Engineer: The target is a PPOX class F420-dependent oxidoreductase from unclassified Chloroflexota.

Target sequence: MADEKPSIQFSERQRAYLAYPHYAVLATLSADGSPQLSTTWFGLEGDKIVINIEKESLKARHIKRDPRVAISIPHGGRYVAIKGRAEFDENQDQTEARADLIKLGYRYYGSIEGMNQVESFGSAPRLTIYIIPEKITSVGV

Starting minibinder: GNRLKIKFVVKLDDDGNVRIEVEGESSPVIDEFEEIADELEGMSVEDAIEKARERLAEVDQLDLSPKDKSKLRIMISFLILQLEDHLERLKAQ

A model of the two together, with the target as the first chain:
């Protein structure tokens, strides 16, 4: 069931900012502790950031080993940045994981281009990951 | 992957009932999607969502290739998302 710990909450202004699908920059940790950056889609689900990545990607391997992550959502000198931990079910149902990818595609591109984007990703297994905030920082928001 | 050769838009008529405009080249996948869209015509948004989810769950049973089934699931899923947007807007009124 949902975690029992109190989660850190986004403010109303932060939620309004995050309602628009800016591209996000995700930081994960390599085996030697060095950071790795990548661009990704994000969504907001309650007080969690949701992302969807290829299950067999480098960033997925990083997260499986070390769940500490950060994600920044910048736009025009403004940003919301979240330091937190990744939560995921390695055995998650692939029908649901693809539904999560589709929701993100729709959020960023709408139906026509979203369908094209999702189709172009092929059939490789996906992994939906929730980022549970531990610290939220924002500038200009 | 190959681009899907379909465009569709979900609209509501004055009574709040679903209308779906579909544009695409005829193919087994597009024809099946059009049958689904035709089935939803005139339904309430809530009923259309329920029916579309039912049809999505039944895609595996169709006589289509795995690739075509994947395309159809994508199209039905985006149709459902448009319907859900309409439902959300109705609830906000």
């Amino acid at each position: 069931m949902a975690d029992e710990k109190p989660s850190i909450q986004f403010s109303e202004r932060q939620r309004a900012y995050l309602a628009y699908p800016h591209y996000a920059v995700l930081a994960t940790l390599s085996a030697d502790g060095s950071p790795q950056l990548s661009t990704t889609w994000f969504g907001l689900e309650g007080d969690k950031i949701v992302i969807n990545i290829e299950k067999e990607s480098l960033k997925a391997r990083h997260i499986k080993r070390d769940p500490r992550v950060a994600i920044s959502i910048p736009h025009g000198g403004r940003y919301v940045a979240i330091k937190g931990r990744a939560e995921f079910d390695e055995n998650q149902d692939q029908t649901e994981a693809r539904a999560d990818l589709i929701k993100l595609g729709y959020r960023y591109y709408g139906s026509i281009e979203g369908m094209n984007q999702v189709e172009s990703f092929g059939s490789a297994p996906r992994l939906t990951i929730y980022i549970i905030p531990e610290k939220i920082t924002s500038v200009g928001v | 992957g190959n681009r899907l050769k379909i465009k569709f838009v979900v609209k509501l008529d004055d009574d709040g009932n679903v209308r779906i405009e579909v544009e695409g080249e005829s193919s087994p996948v597009i024809d099946e999607f059009e049958e689904i869209a035709d089935e939803l015509e005139g339904m309430s948004v809530e009923d259309a969502i329920e029916k579309a989810r039912e049809r999505l769950a039944e895609v595996d049973q169709l006589d289509l290739s795995p690739k075509d089934k994947s395309k159809l699931r994508i199209m039905i899923s985006f149709l459902i998302l448009q319907l859900e947007d309409h439902l959300e807007r109705l609830k906000a009124q």

Analyst: Every structure and binding effect discussed here is predicted by computation rather than measured.

Engineer: The first mutant combines S70N, S77H and L81N. In the binder's third helix, Ser70 has no steady partner, Ser77 touches target Ile102, and Leu81 rests against Ile102, Lys103 and Tyr106. What happens?

Analyst: It is predicted to bind worse. His77 adds target Ala99, but Asn81 keeps only Tyr106, Asn70 finds nothing, and binder Leu4 loses its backbone hydrogen bond to target Asn116. A polar amide probably suits the greasy patch at 81 poorly.

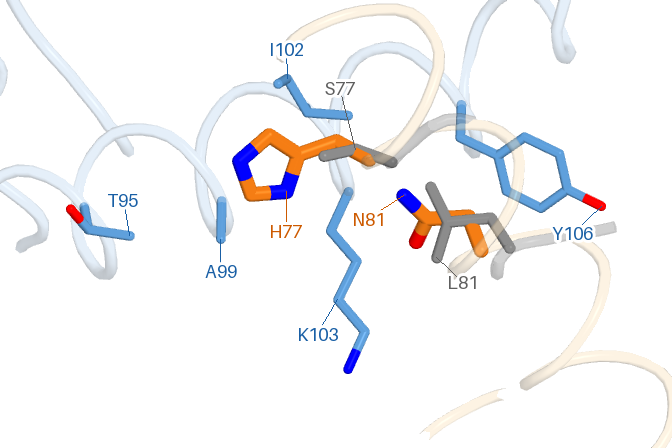
L81N and S77H near Ala99, Ile102, Lys103 and Tyr106, with old side chains gray, new ones orange and target residues blue. Here and below, any dashes link polar atoms that lie close in one sampled model; the text follows the consensus of the predictions, so the two can differ.

Engineer: What about L4I with L81F? Leu4, in the binder's opening loop, touches target Met115 and Glu119, while Leu81 lies against the helix carrying Tyr106.

Analyst: This mutant underperforms in silico. Ile4 keeps Met115 and the backbone bond but loses Glu119. Phe81 loses Ile102, and binder Asp85 leaves target Tyr106. The ring may be too bulky there, though the substitutions aren't separated.

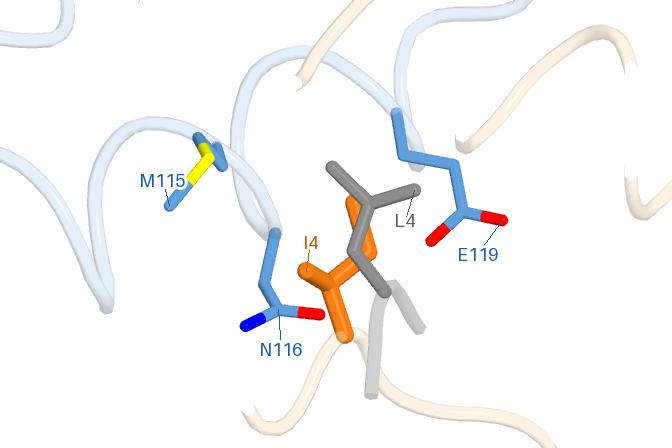
L4I beside target Met115, Asn116 and Glu119.

Engineer: Next come K71E and D85G, both in the third helix. Lys71 grazes target Glu119, and Asp85 hydrogen-bonds to Tyr106.

Analyst: Predicted binding is far worse, and no reliable complex emerges. Glu71 could repel Glu119, while glycine removes the bonding side chain and may loosen the helix.

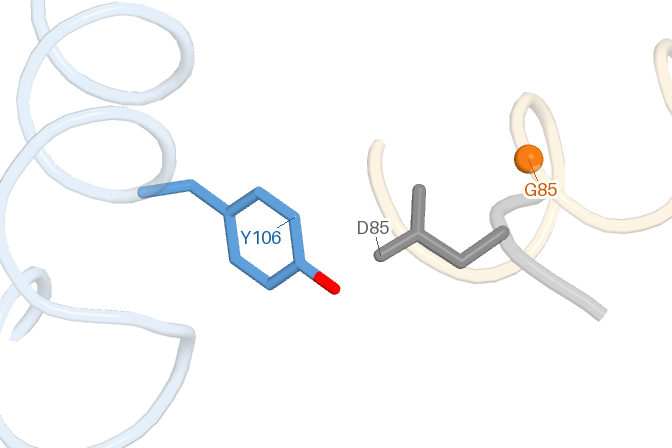
D85G beside target Tyr106.

Engineer: And G1R with L81F? The binder's terminal Gly1 only brushes target Glu119, and Leu81 still meets Ile102, Lys103 and Tyr106.

Analyst: It underperforms badly in silico, leaving no trustworthy pose to inspect. Both mutants with Phe81 fall behind, which casts suspicion on the ring without clearing Arg1.

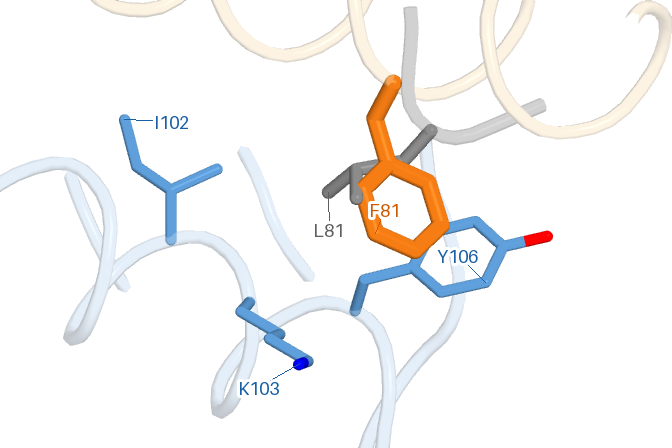
L81F near target Ile102, Lys103 and Tyr106.

Engineer: How do I74P, S77T and L81E fare? Ile74 sits against target Met115, Val118 and Glu119, and the other two share Ile102.

Analyst: The mutant is predicted to bind far worse, with no dependable placement. Proline breaks a helix's backbone hydrogen bonding, and glutamate puts charge on a hydrophobic patch. Either could be enough, and threonine's part is unknown.

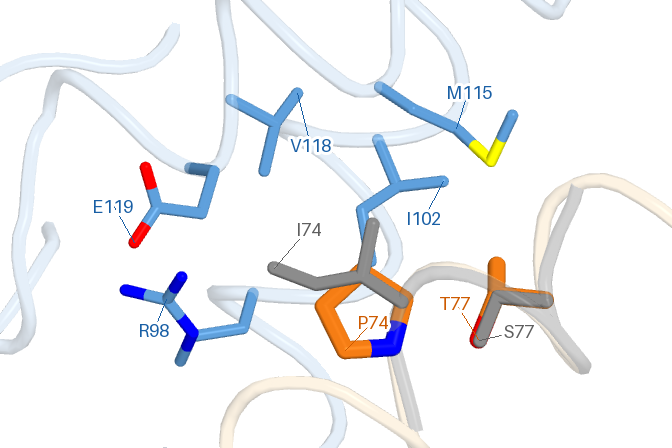
I74P and S77T laid onto the parent's pose, near target Arg98, Ile102, Met115, Val118 and Glu119.

Engineer: Now K71R, R73E and L81V. Lys71 is just within reach of target Glu119, Arg73 has no steady partner, and Leu81 covers Ile102, Lys103 and Tyr106.

Analyst: This one outperforms in silico and becomes the parent. Arg71 lies along Glu119 and forms a salt bridge, plausibly helped by its broad guanidinium group. Glu73 makes no steady contact, and Val81 keeps Lys103 and Tyr106. The contact between 81 and Ile102 disappears, as do binder Asp85's contacts with Tyr106, so these seem dispensable. The bridge is the likeliest gain, but it isn't isolated.

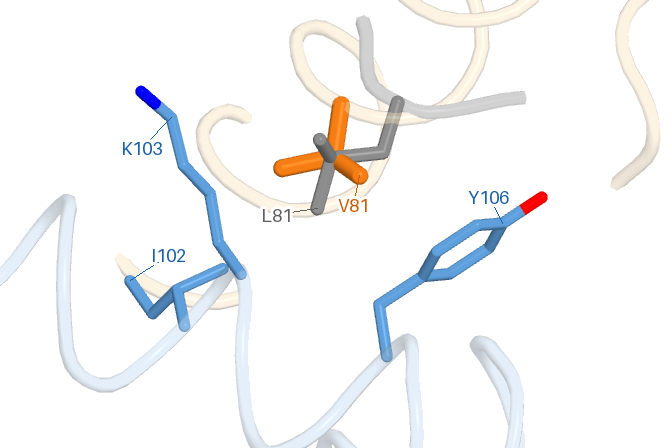
L81V near target Ile102, Lys103 and Tyr106.

Engineer: On that parent, what do L4S and F78L do? Leu4 touches target Met115 and bonds to Asn116. Phe78, midway along the third helix, nestles among Ile102, Tyr106, Ser111, Gly114, Met115 and Val118.

Analyst: Predicted binding drops sharply, and the binder has no convincing placement. Both substitutions remove hydrophobic surface near Met115, perhaps with nothing to compensate.

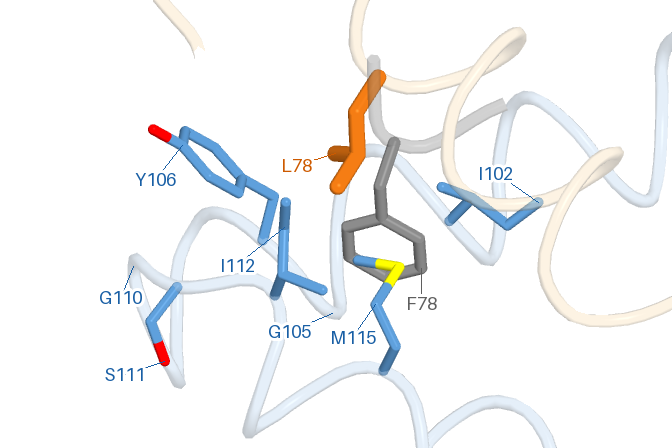
F78L among target Ile102, Tyr106, Ser111, Ile112 and Met115.

Engineer: What about L4I alone? The parent's Leu4 has target Met115 and the backbone bond to Asn116.

Analyst: It is predicted to bind better and is carried forward. Ile4 keeps both and adds Glu119, so branching nearer the backbone apparently fits this surface. That points to Phe81 as the trouble in the earlier pairing, although the parent was different.

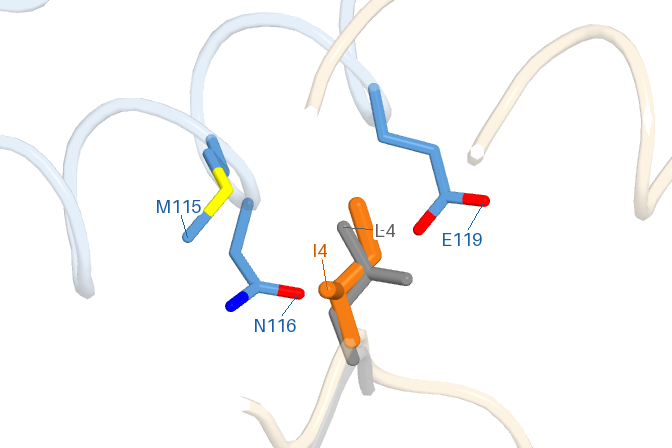
L4I beside target Met115, Asn116 and Glu119.

Engineer: Then I4V with E84D? Ile4 touches target Met115 and Glu119, and Glu84, late in the third helix, grazes Lys103.

Analyst: The mutant falls far behind the parent in silico. Val4 retains Met115 and the backbone bond but loses Glu119, and Asp84 has no steady partner. Each is a carbon shorter, so reach may matter, though these small losses hardly explain so large a drop.

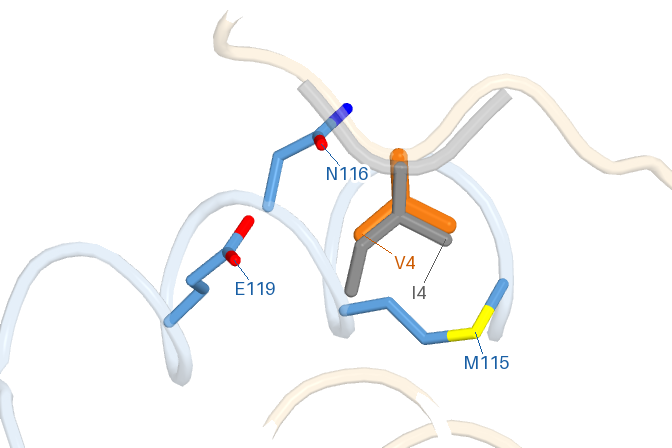
I4V beside target Met115, Asn116 and Glu119.

Engineer: Consider R3K and F78I. Arg3, in the opening loop, forms a salt bridge with target Glu113 and touches Asn116. Phe78 fills the space between the helices bearing Tyr106 and Met115.

Analyst: It is predicted to bind much worse. Lys3 keeps only Asn116, and Ile78 loses Gly105, Gly114 and Val118. Binder Met75 leaves target Met115, and binder Gln82 loses its hydrogen bond to Ser111. New contacts, including a bridge from binder Glu73 to target Arg98, apparently fail to offset the thinner packing.

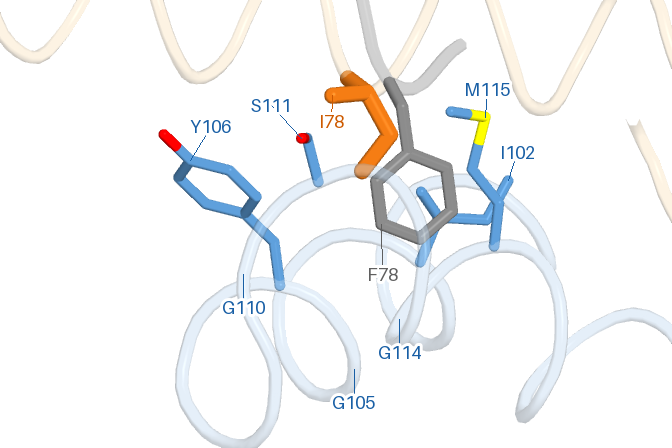
F78I among target Ile102, Gly105, Tyr106, Gly114 and Met115.

Engineer: What of R3S, I4M and E84Y? Arg3 pairs with target Glu113, Ile4 bonds to Asn116, and Glu84 brushes Lys103.

Analyst: This mutant underperforms in silico. Ser3 hydrogen-bonds to Asn116 but gives up the salt bridge. Met4 still touches Met115 and Glu119 without the backbone bond, and Tyr84 finds no partner. Binder Ile6 and Val81 also lose target Met115 and Lys103, respectively, suggesting a looser fit at both ends.

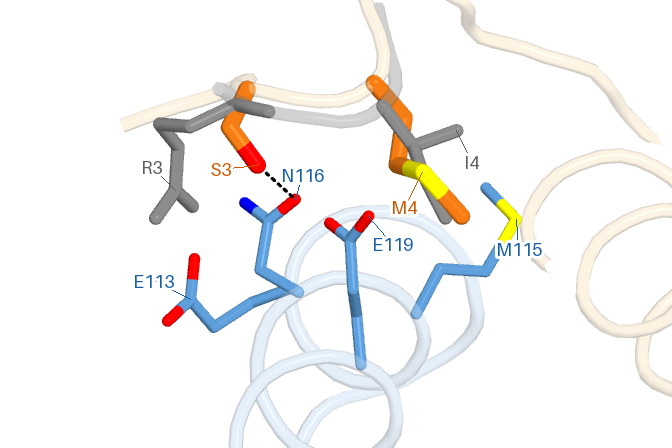
I4M and R3S near target Glu113, Met115, Asn116 and Glu119.

Engineer: And D38N? Asp38, in the binder's first helix, makes no steady target contact.

Analyst: Predicted binding is about the same, so the parent stays. Asn38 is also off the interface, where removing a charge seems to matter little.

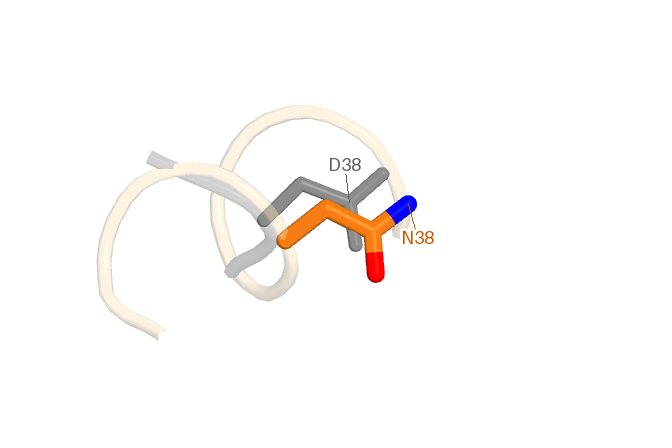
D38N, with no target residue close enough to draw.

Engineer: Next, R71H with I74Y. Arg71 bridges to target Glu119, and Ile74 touches Met115, Val118 and Glu119.

Analyst: It is predicted to bind far worse, and no credible pose results. Histidine is short and mostly neutral, a poor stand-in for arginine, while tyrosine may crowd the site at 74.

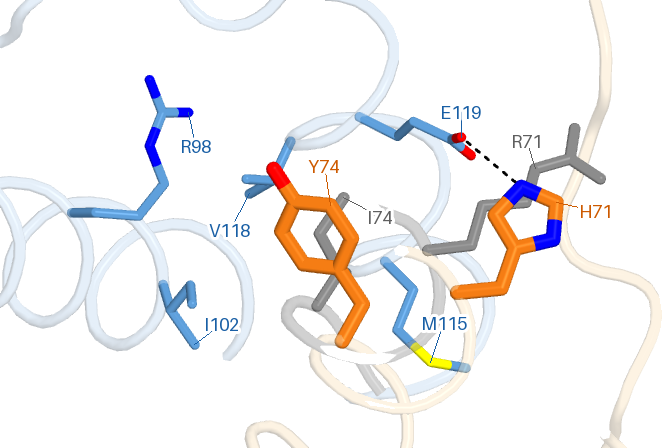
I74Y and R71H near target Ile102, Met115, Val118 and Glu119.

Engineer: How about S70F with F78V? Ser70 has no steady partner, while Phe78 contacts target Ile102, Gly105, Tyr106, Ser111, Gly114, Met115 and Val118.

Analyst: The mutant outperforms in silico and is the new parent. The pose shifts, with Phe70 lying against target Arg98, Ile102, Val118, Glu119, Gly122 and Ser123, and Val78 touching Tyr106 and Ile112. Binder Phe8 gains target Ile112 and binder Leu56 gains Thr95, while Arg3 loses its bridge and Ile4 trades Met115 packing for Asn116. The new ring plausibly supplies an anchor that the Leu78 and Ile78 mutants lack, though neither substitution is tested alone.

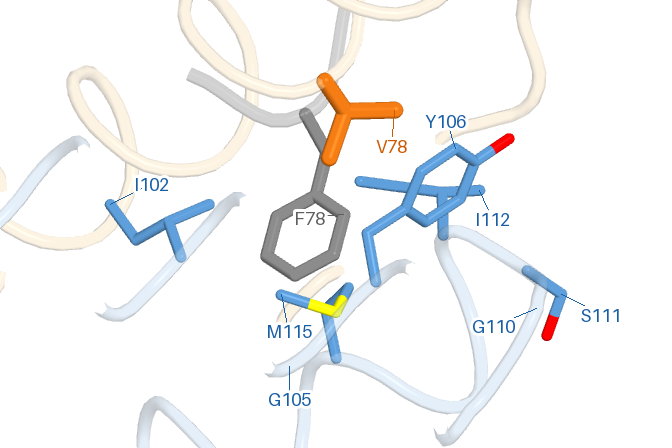
F78V among target Ile102, Tyr106, Ile112 and Met115.

Engineer: What does I74P do here? Ile74 now rests against target Ile102, Met115 and Glu119.

Analyst: It underperforms severely in silico, without a reliable pose. This time proline alone is responsible, probably by distorting the binding helix and removing a central hydrophobic contact.

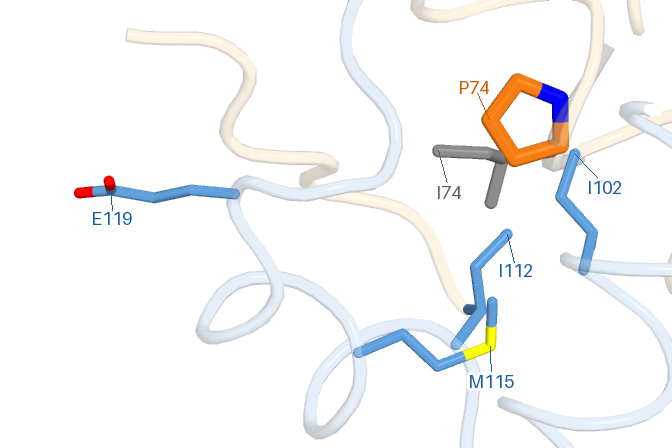
I74P near target Ile102, Met115 and Glu119.

Engineer: And E41I with L62T? Both sit in binder loops without steady target contacts.

Analyst: The mutant is level with the parent in silico and isn't kept. Neither new residue engages the target, and a hydrogen bond from binder Gln82 to target Tyr106 brings no evident benefit.

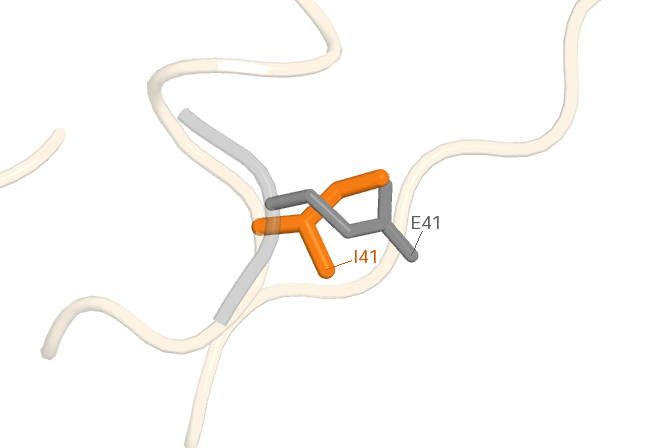
E41I, with no target residue near enough to show.

Engineer: What about R3K alone? Arg3 now only skims target Asn116 and Glu119.

Analyst: Predicted binding is essentially unchanged, and Arg3 stays. Lys3 just brushes Asn116. With the Glu113 bridge already gone, there is probably little to lose.

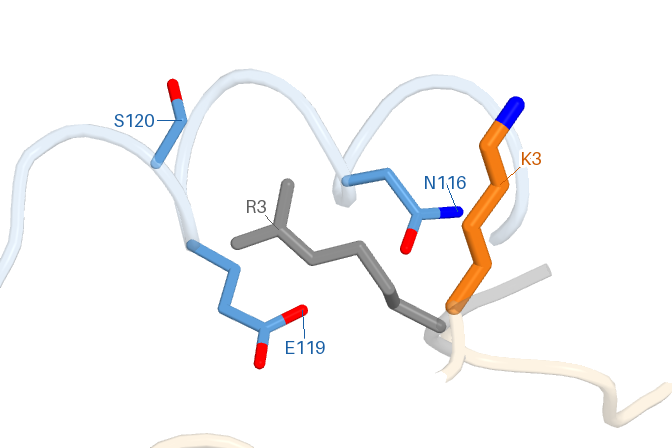
R3K near target Asn116, Glu119 and Ser120.

Engineer: Suppose R3K comes with E73D and E84A. Arg3 is marginal, while Glu73 and Glu84 form salt bridges with target Arg98 and Lys103, respectively.

Analyst: That mutant is predicted to bind far worse. Lys3 stays marginal, Asp73 only grazes Arg98, and Ala84 loses Lys103. Binder Phe70 also slips off target Ile102, and the binder's opening residues shift toward Met115. Since R3K alone is neutral, the lost bridges are the likely cause, though their shares are unknown.

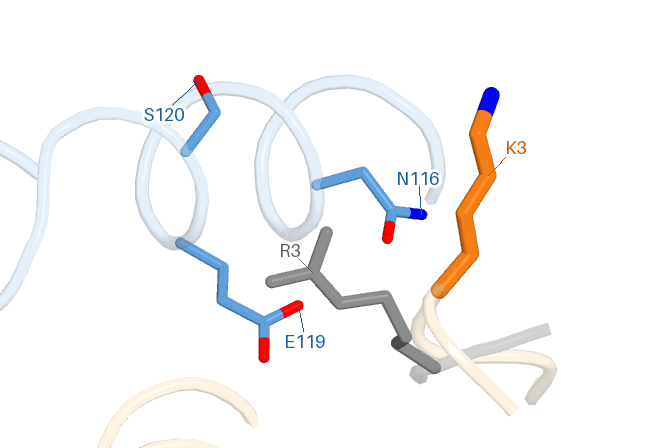
R3K beside target Asn116, Glu119 and Ser120.

Engineer: And R3K with K11T? Arg3 skims target Asn116 and Glu119, and Lys11, in the binder's first strand, has no steady partner.

Analyst: It matches the parent in silico and isn't adopted. Lys3 settles against Asn116, Thr11 stays off the interface, and binder Gln82 again bonds to target Tyr106. These peripheral changes seem to matter little.

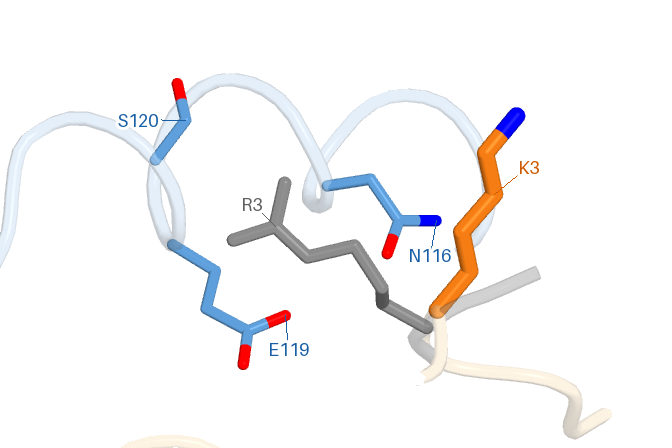
R3K with target Asn116, Glu119 and Ser120 nearby.

Engineer: Which design is best overall?

Analyst: The one carrying L4I, S70F, K71R, R73E, F78V and L81V. It has a confidently modelled interface and is predicted to bind far better than the starting design.

Final sequence: GNRIKIKFVVKLDDDGNVRIEVEGESSPVIDEFEEIADELEGMSVEDAIEKARERLAEVDQLDLSPKDKFRLEIMISVLIVQLEDHLERLKAQ

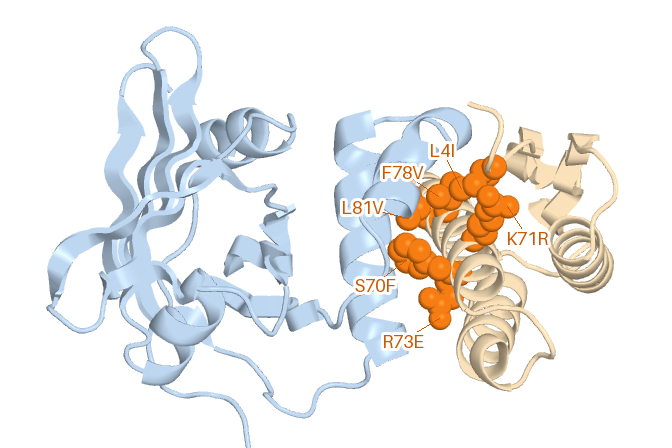
The final complex, with the target pale blue, the binder pale orange and side chains that differ from the start as orange spheres.

Engineer: So what does this target want from a binder?

Analyst: The predictions favor an unbroken helix laying hydrophobic side chains across target Ile102, Tyr106, Met115 and Val118. On the binder, that means an aromatic ring at 70, isoleucine at 74 and compact valines at 78 and 81, with Val78 supported only alongside Phe70. Long charged side chains flank that core: Arg71 for target Glu119, Glu73 for Arg98 and Glu84 for Lys103. Outside the helix, isoleucine is favored at 4, with its backbone bonded to target Asn116, while binder Phe8 and Leu56 cover target Ile112 and Thr95.

The predictions argue against proline at 74. Less directly, because the substitutions come in combination, they disfavor tyrosine at 74, polar or aromatic residues at 81, losing the positive charge at 71, shortening the glutamates, and shrinking 78 without a new anchor.